Biochemist: The target is a glutaminase from Microbacterium, possibly just one domain of it, and the binder is a helical minibinder of 74 residues.

The target sequence is: MEDLPTLLRETRERLAAVPRARLGEVRGPGRIRRLFGGRPVIAPADKVWHLGVLLVGEADVWATGTVLRAEREVIRGYSAESQRERAVIRGMAFRGGFATGETFHVEWSPIDVERITSGGSSGPVTWDGERLMLRWSPAGFLTPLADYLDERIRLAQG

The starting binder is: MSLQEIAYDFIDALYDAKTKAEARRAFRRFKDDADAVGYEYEDSNFDIFYEAAKNGHINPEFLYYAIRKRRRRQ

The two are predicted to dock like this:
């Protein structure tokens, strides 16, 4: 059987020279700040490498959500609701401490490495016999996890 | 510069484009930059990427899926 911790360790080694981005974590205002009209922010959390549908941290792994760059929110004539929503999220990250232009990830979800190591599934990661597989598309296509990691590492390296 | 960084720049440009013409110019820059690091895209990819951005659903994996050729891997 393939060993997920081993694949992840090897992955991190290959990415050692690749800059990491940060997870963004939504933080609500405290009780006092809420009374004064405080709004939630997106604060910097774990450092991660982005490998397609996976976010690989120093010790943990997540399924990807949305990737954005932080920017001060400005009032503009947005033509689509998605543009307005994106601007709000980027502004939340700026208010949360991300620098202008800094890449961050939101709507990520944890992948349970211990569950997978025990033969279970978590998020997009599952088994086909003794081989780890990854569901990488909405259509449900599976690919060998090791092959996917190798390809996405190369894309991240250049 | 990695394809991933090139993809981030393109995704930002797509979301920030005020017109389809601006988005298409961003796509041309993306194609040129991707080609310089060994990845080829088709002109026809633009409409799919443009619509995905308008719907808020574009990300780097979506772009990687569309790669026609990976030259430097041979």
């Amino acid at each position: 059987m393939e060993d997920l911790p081993t694949l992840l360790r090897e992955t991190r080694e290959r990415l050692a020279a690749v800059p990491r981005a940060r997870l963004g974590e939504v933080r609500g205002p405290g009780r006092i700040r809420r009374l004064f009209g405080g709004r939630p922010v997106i604060a910097p959390a774990d450092k991660v490498w982005h490998l397609g549908v996976l976010l690989v941290g120093e010790a943990d792994v997540w399924a990807t959500g949305t990737v954005l760059r932080a920017e001060r929110e400005v009032i503009r004539g947005y033509s689509a609701e998605s543009q307005r929503e994106r601007a709000v999220i980027r502004g939340m990250a700026f208010r949360g401490g991300f620098a202008t232009g800094e890449t961050f990830h939101v709507e990520w979800s944890p992948i349970d490495v211990e569950r997978i190591t025990s033969g279970g599934s978590s998020g997009p990661v599952t088994w086909d016999g003794e081989r780890l597989m990854l569901r990488w598309s909405p259509a449900g296509f599976l690919t060998p996890l090791a092959d996917y990691l190798d390809e996405r590492i190369r894309l991240a390296q250049g | 510069m990695s394809l991933q960084e090139i993809a981030y720049d393109f995704i930002d440009a797509l979301y920030d484009a005020k017109t389809k013409a601006e988005a298409r110019r961003a796509f041309r820059r993306f194609k040129d930059d991707a080609d310089a690091v060994g990845y080829e895209y088709e002109d026809s990819n633009f409409d799919i990427f443009y619509e995905a951005a308008k719907n808020g659903h574009i990300n780097p994996e979506f772009l990687y899926y569309a790669i026609r050729k990976r030259r430097r891997r041979q």

What is the site like?

Structural biologist: It spans a strand surface carrying target His50, Val67 and Arg69, a helix carrying Gln83, Arg86 and Arg90, and a helical stretch from Tyr148 to Ala156. All the structures and binding outcomes here are computed predictions, not measurements.

Biochemist: Is the binder edit Ile48Leu harmful or helpful to the complex?

Structural biologist: Helpful, by a large predicted margin. Binder position 48, in helix 3, has no steady target contact with either side chain, although elsewhere binder Gln4 gains a backbone-to-backbone hydrogen bond with target Leu155. Leucine generally suits helices better than isoleucine, so the benefit may come through the binder's own fold. This mutant becomes the working design.

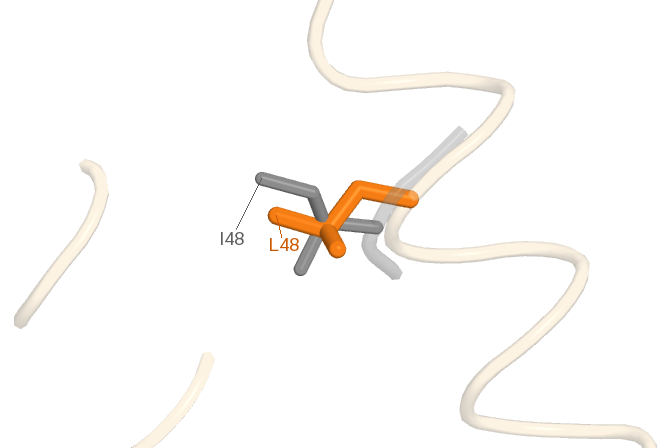
Ile48Leu is shown with the old side chain gray and the new one orange; target residues are blue in close-ups, but none is near enough here. In every panel, a dashed line is a polar contact in that particular model; the discussion ignores those that don't recur across predictions.

Biochemist: Would adding Leu14Met/Tyr41Phe be a gain or a loss for binding?

Structural biologist: A large predicted loss, and the mutant cannot be placed reliably on the target. Neither binder Leu14 in helix 1 nor Tyr41 in a loop has a lasting target contact beforehand, so the contacts don't explain it, and either edit could be responsible. Both are dropped.

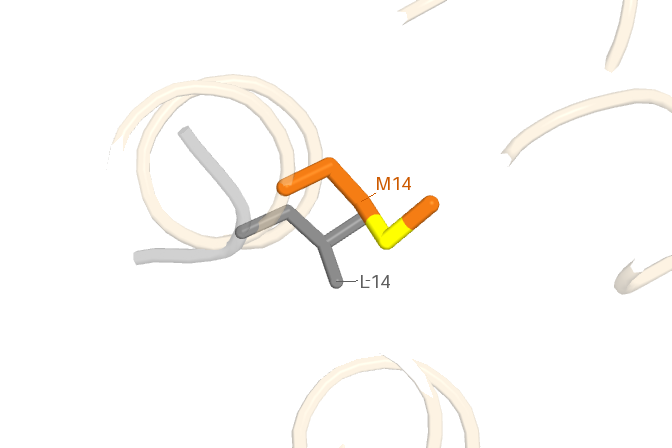
Leu14Met is shown, with no target residue close enough to draw.

Biochemist: How does Leu3Ala/Ile58Leu affect recognition of the target?

Structural biologist: Recognition is predicted to improve. Binder Leu3, early in helix 1, rests against target Leu155. Alanine keeps that contact and adds a hydrogen bond between their backbones, while binder Gln4 loses its hydrogen bond and packing with target His50. The smaller side chain may let the backbones approach, but loop position 58 changes too, without steady target contact before or after, so I can't credit either edit alone. Both enter the working design.

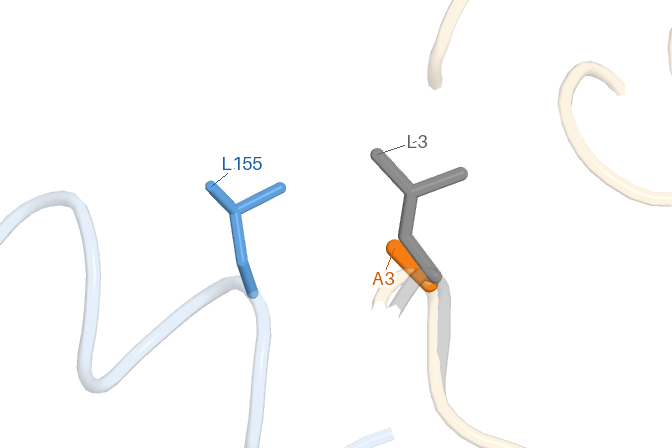
Leu3Ala is shown beside target Leu155.

Biochemist: Does Tyr15Glu help or harm the complex?

Structural biologist: It harms it badly in the prediction. Binder Tyr15, in helix 1, lies against target Arg86 and hydrogen bonds through its backbone to target Gln83. With glutamate, no dependable binding arrangement emerges. An acid might seem a natural partner for arginine, but it probably cannot replace the broad face of the ring. Tyr15 stays.

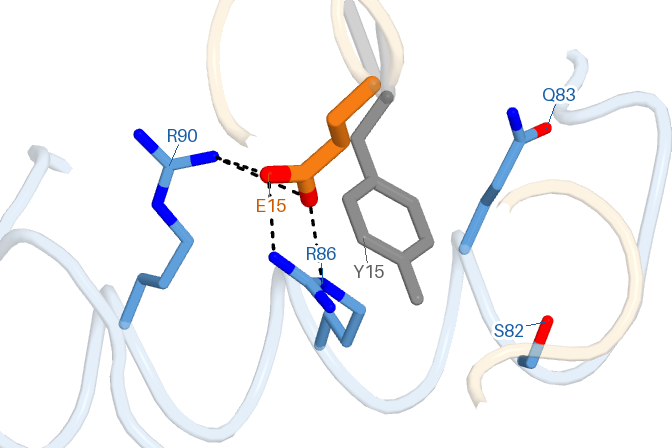
Tyr15Glu is shown with target Ser82, Gln83, Arg86 and Arg90.

Biochemist: Would Pro60Met be a gain or a loss?

Structural biologist: A large loss in computed binding. Binder Pro60, in helix 4, sits against target Val67, whereas methionine leans on target His50. Binder Gln4 regains its hydrogen bond to the His50 backbone, but binder Ser2 loses target Ala156, and binder Ala3 loses its packing and hydrogen bond with target Leu155. The longer side chain may lever the binder's N-terminus away. The working design keeps proline.

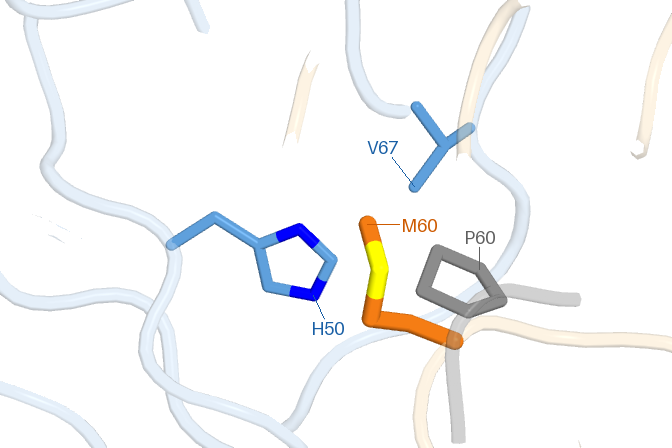
Pro60Met is shown with target His50 and Val67.

Biochemist: Could you help me understand what Asp43Glu/Asn59Thr does to recognition?

Structural biologist: Predicted recognition suffers greatly, leaving the binder's placement uncertain. Binder Asp43 in helix 3 and Asn59 in a loop have no steady target partners in the working design, so the interface offers no explanation. Neither edit is kept.

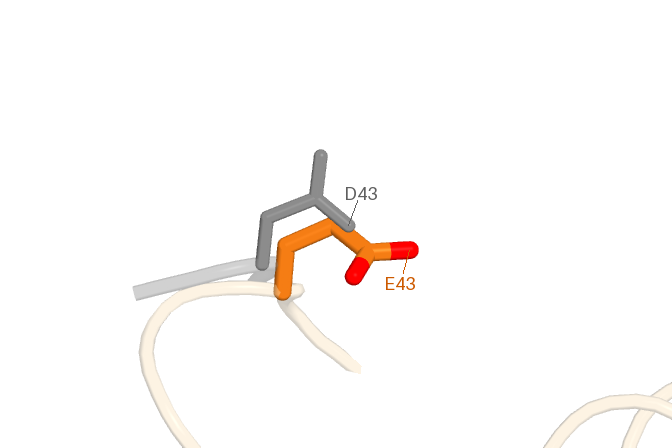
Asp43Glu is shown, with no target residue within drawing distance.

Biochemist: Is Asp12Trp/Arg73Phe harmful or helpful?

Structural biologist: Very harmful, as modelled. Binder Asp12, in helix 1, forms salt bridges with target Arg69 and Arg86. Tryptophan trades these for packing against target Leu68 and Arg69. Binder Arg73, in a loop, hydrogen bonds to the backbone of target Gly158, while phenylalanine finds no steady partner. The binder also shifts: its Ala17 and Lys18 reach target Gln83, Gly77 and Tyr78, and its Tyr8 leaves target Arg69. The new contacts apparently don't make up for the lost ones, and both edits are discarded.

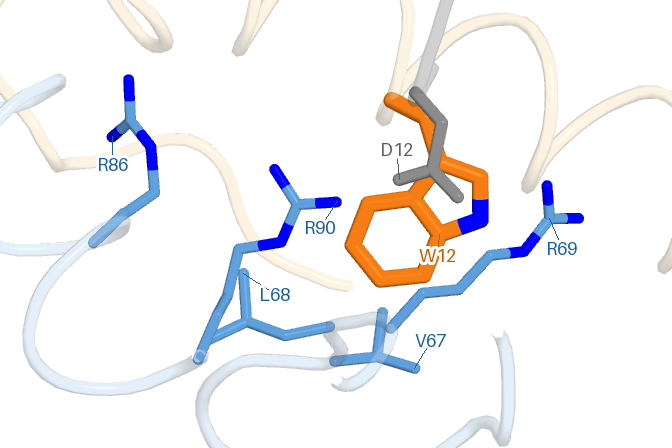
Asp12Trp is shown with target Val67, Leu68, Arg69, Arg86 and Arg90.

Biochemist: At those same positions, is Asp12Leu/Arg73Asp a gain or a loss?

Structural biologist: A large predicted loss, with no trustworthy model of the complex. Leucine cannot form salt bridges with target Arg69 and Arg86, and aspartate cannot donate a hydrogen bond to target Gly158 as arginine can. Removing binder Asp12 is a plausible cause in both mutants, though position 73 changes alongside it. The working design is unchanged.

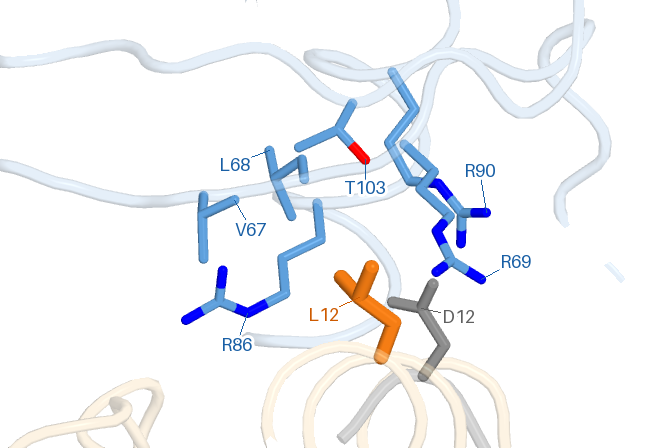
Asp12Leu is shown with target residues including Arg69, Arg86 and Arg90.

Biochemist: What happens to recognition with Ser2Phe?

Structural biologist: It is expected to suffer severely. Binder Ser2, just before helix 1, nestles against target Ala156, and the mutant has no convincing docked position. A bulky ring may not fit there, or the helix may miss serine's ability to cap its start. Serine is retained.

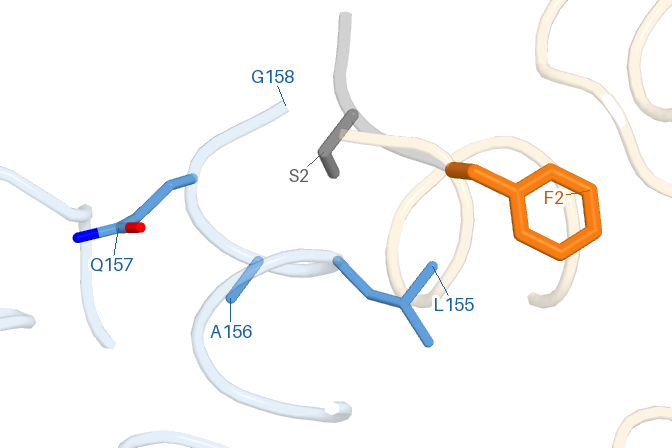
Ser2Phe is shown with target Leu155, Ala156, Gln157 and Gly158.

Biochemist: Does Asp9Tyr harm or help the complex?

Structural biologist: It harms it in the prediction, plainly though not drastically. Binder Asp9, in helix 1, makes a salt bridge with target Arg69, and tyrosine puts no lasting contact in its place. That suggests the charge is useful here, and Asp9 stays.

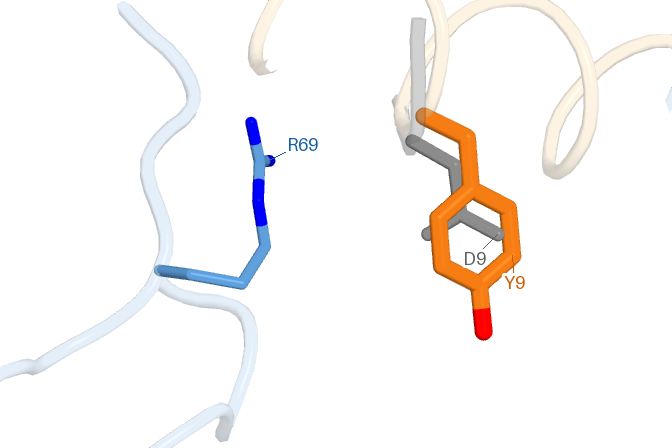
Asp9Tyr is shown beside target Arg69.

Biochemist: Would Glu61Gln be a gain or a loss for binding?

Structural biologist: A large computed loss. Binder Glu61, in helix 4, fits against target Gly52 and Val53, hydrogen bonds to Tyr148 and forms a salt bridge with Arg152. With glutamine, the binder has no reliable placement. Since glutamine is nearly the same size but neutral, I infer that the negative charge matters. Glutamate remains.

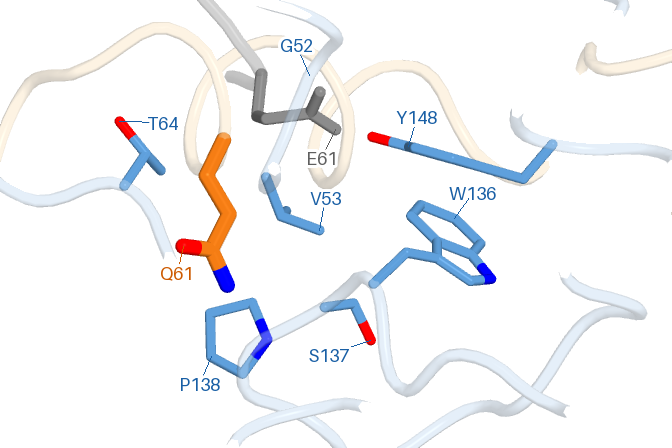
Glu61Gln is shown with target residues including Gly52, Val53, Trp136 and Tyr148.

Biochemist: How well does the binder recognise the target with Ser2Val?

Structural biologist: Far less well, by prediction. Where binder Ser2 touches target Ala156, valine yields no arrangement firm enough to interpret. Valine is much smaller than phenylalanine, so ring bulk cannot explain both results. More likely this position needs something small and polar, and the working design keeps serine.

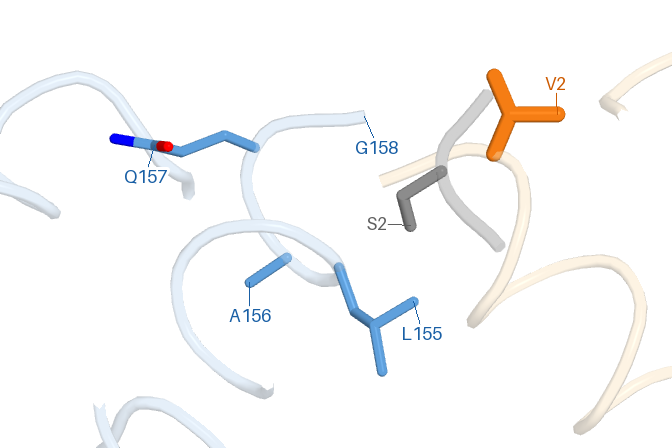
Ser2Val is shown with target Leu155, Ala156, Gln157 and Gly158.

Biochemist: Is Tyr39Ile helpful or harmful?

Structural biologist: Strongly harmful to the modelled complex. Binder Tyr39 reaches from a loop to lie against target Leu155, and the mutant's position on the target is unresolved. Isoleucine is hydrophobic, but may lack the reach and flat surface needed. The edit is dropped.

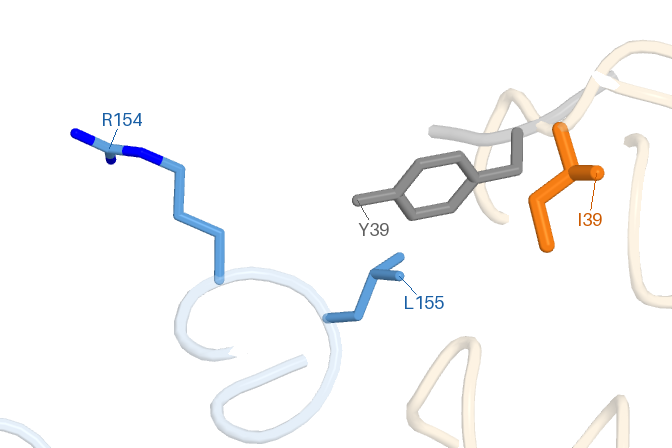
Tyr39Ile is shown with target Arg154 and Leu155.

Biochemist: Would Asn55Glu/Arg73Val be a gain or a loss?

Structural biologist: Neither one; predicted binding is about the same. Binder position 55, in helix 3, only grazes target Ser82 either way. Valine at binder position 73 gives up the hydrogen bond to target Gly158. Elsewhere, binder Gln4 regains its bond to the backbone of target His50, and binder Lys18 comes near the similarly charged target Arg76. Arg73 thus looks dispensable, which points toward Asp12 in the earlier paired losses. The working design stays as it is.

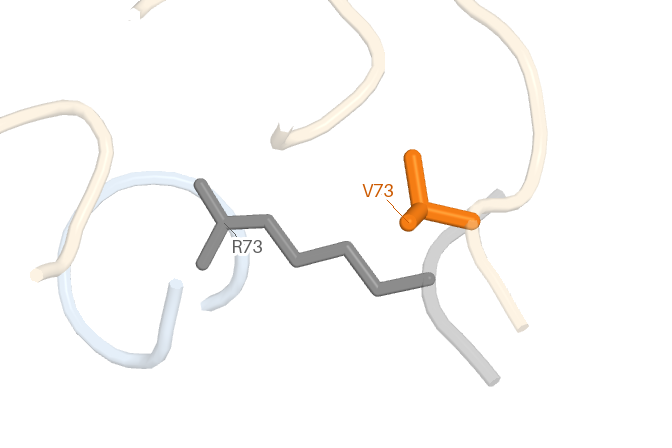
Arg73Val is shown with the old binder superimposed on the new pose and no target residue near enough to draw.

Biochemist: What is the effect of Tyr15Phe on recognition?

Structural biologist: Predicted recognition suffers greatly. Phenylalanine could in principle preserve binder Tyr15's contact with target Arg86 and its backbone bond to target Gln83, yet no credible complex emerges. Together with the glutamate result, that suggests both ring and hydroxyl matter, although the contacts don't reveal the hydroxyl's role. Tyrosine stays.

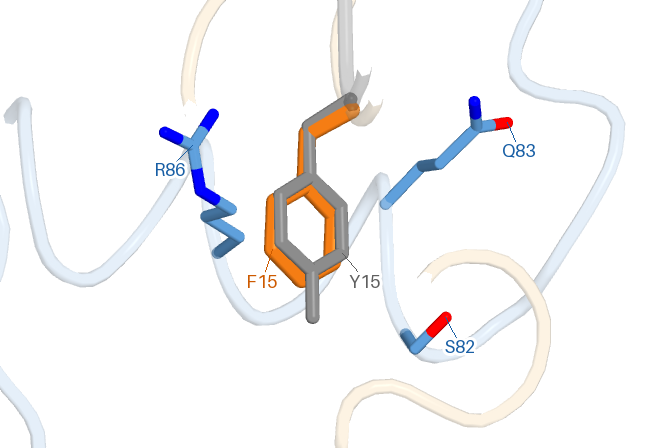
Tyr15Phe is shown with target Ser82, Gln83 and Arg86.

Biochemist: Is Lys18Asp/Phe62Met harmful or helpful to the complex?

Structural biologist: Helpful, according to the prediction. Binder Lys18, in the loop after helix 1, has no steady target partner. Aspartate forms a salt bridge with target Arg76 and hydrogen bonds to Ser79 and Gln83, and binder Tyr15 gains contact with target Ser82. Binder position 62, in helix 4, makes no lasting target contact with either residue. Reversing the charge near an arginine is the likelier explanation, but no mutant separates the edits. Both are carried forward.

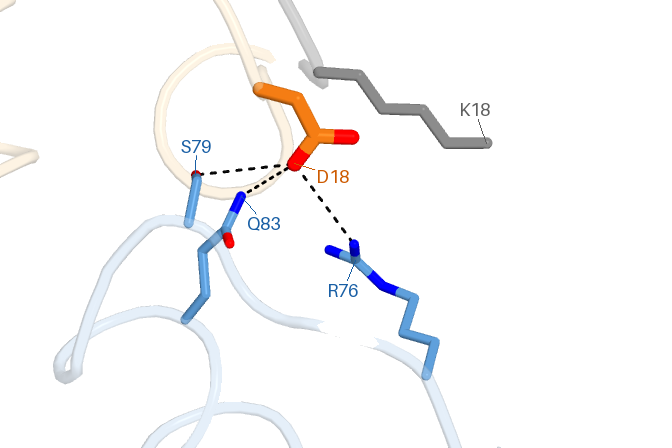
Lys18Asp is shown with target Arg76, Ser79 and Gln83.

Biochemist: Would Gln4Leu be a gain or a loss?

Structural biologist: A large predicted loss. Binder Gln4, in helix 1, shares a backbone hydrogen bond with target Leu155 and rests on Ala156, whereas leucine merely brushes target His50 and Leu155. Binder Ser2 also loses target Ala156, binder Ala3 its backbone bond to target Leu155, and binder Tyr15 its contact with target Ser82. The glutamine side chain may help seat the whole helix, and it is kept.

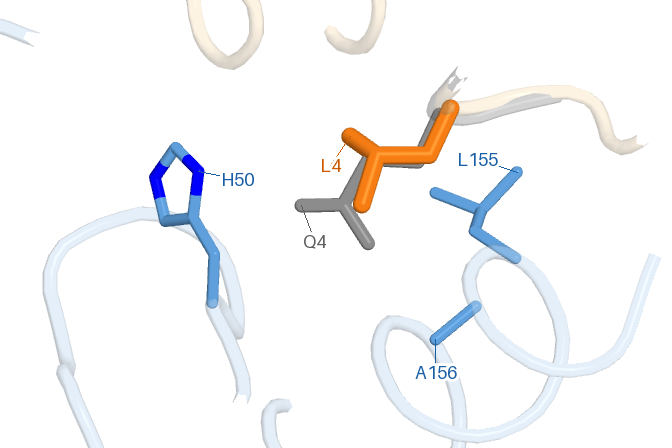
Gln4Leu is shown with target His50, Leu155 and Ala156.

Biochemist: Which design comes out best overall?

Structural biologist: The one carrying Leu3Ala/Lys18Asp/Ile48Leu/Ile58Leu/Phe62Met. It is predicted to bind far better than the start, with a confidently modelled interface.

Its sequence is: MSAQEIAYDFIDALYDADTKAEARRAFRRFKDDADAVGYEYEDSNFDLFYEAAKNGHLNPEMLYYAIRKRRRRQ

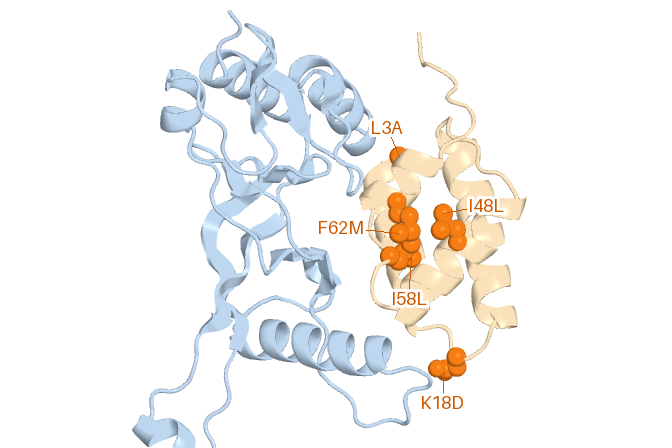
The whole final complex is shown with the target pale blue, the binder pale orange and the side chains that differ from the start as orange spheres.

Biochemist: So what does this target want from a binder?

Structural biologist: The predictions favor acids facing its arginines: binder Asp9 at target Arg69, Asp12 at Arg69 and Arg86, Glu61 at Arg152 and probably Asp18 at Arg76. They favor tyrosine at binder positions 15 and 39, against target Arg86 and Leu155 respectively. They also favor a close fit to target Leu155 and Ala156, made by the binder's small Ser2 and Ala3 and polar Gln4. Binder Tyr8, Tyr64 and Tyr65 add aromatic packing, and Asp16 and Arg70 add salt bridges, though no mutant tests them.

Proline is preferred to methionine at binder position 60, beside target Val67, and leucine to isoleucine at 48, away from the interface. The predictions argue against neutralising the tested interface acids, putting hydrophobic residues at positions 2 or 4, or assuming that a near match, such as phenylalanine for Tyr15, is safe.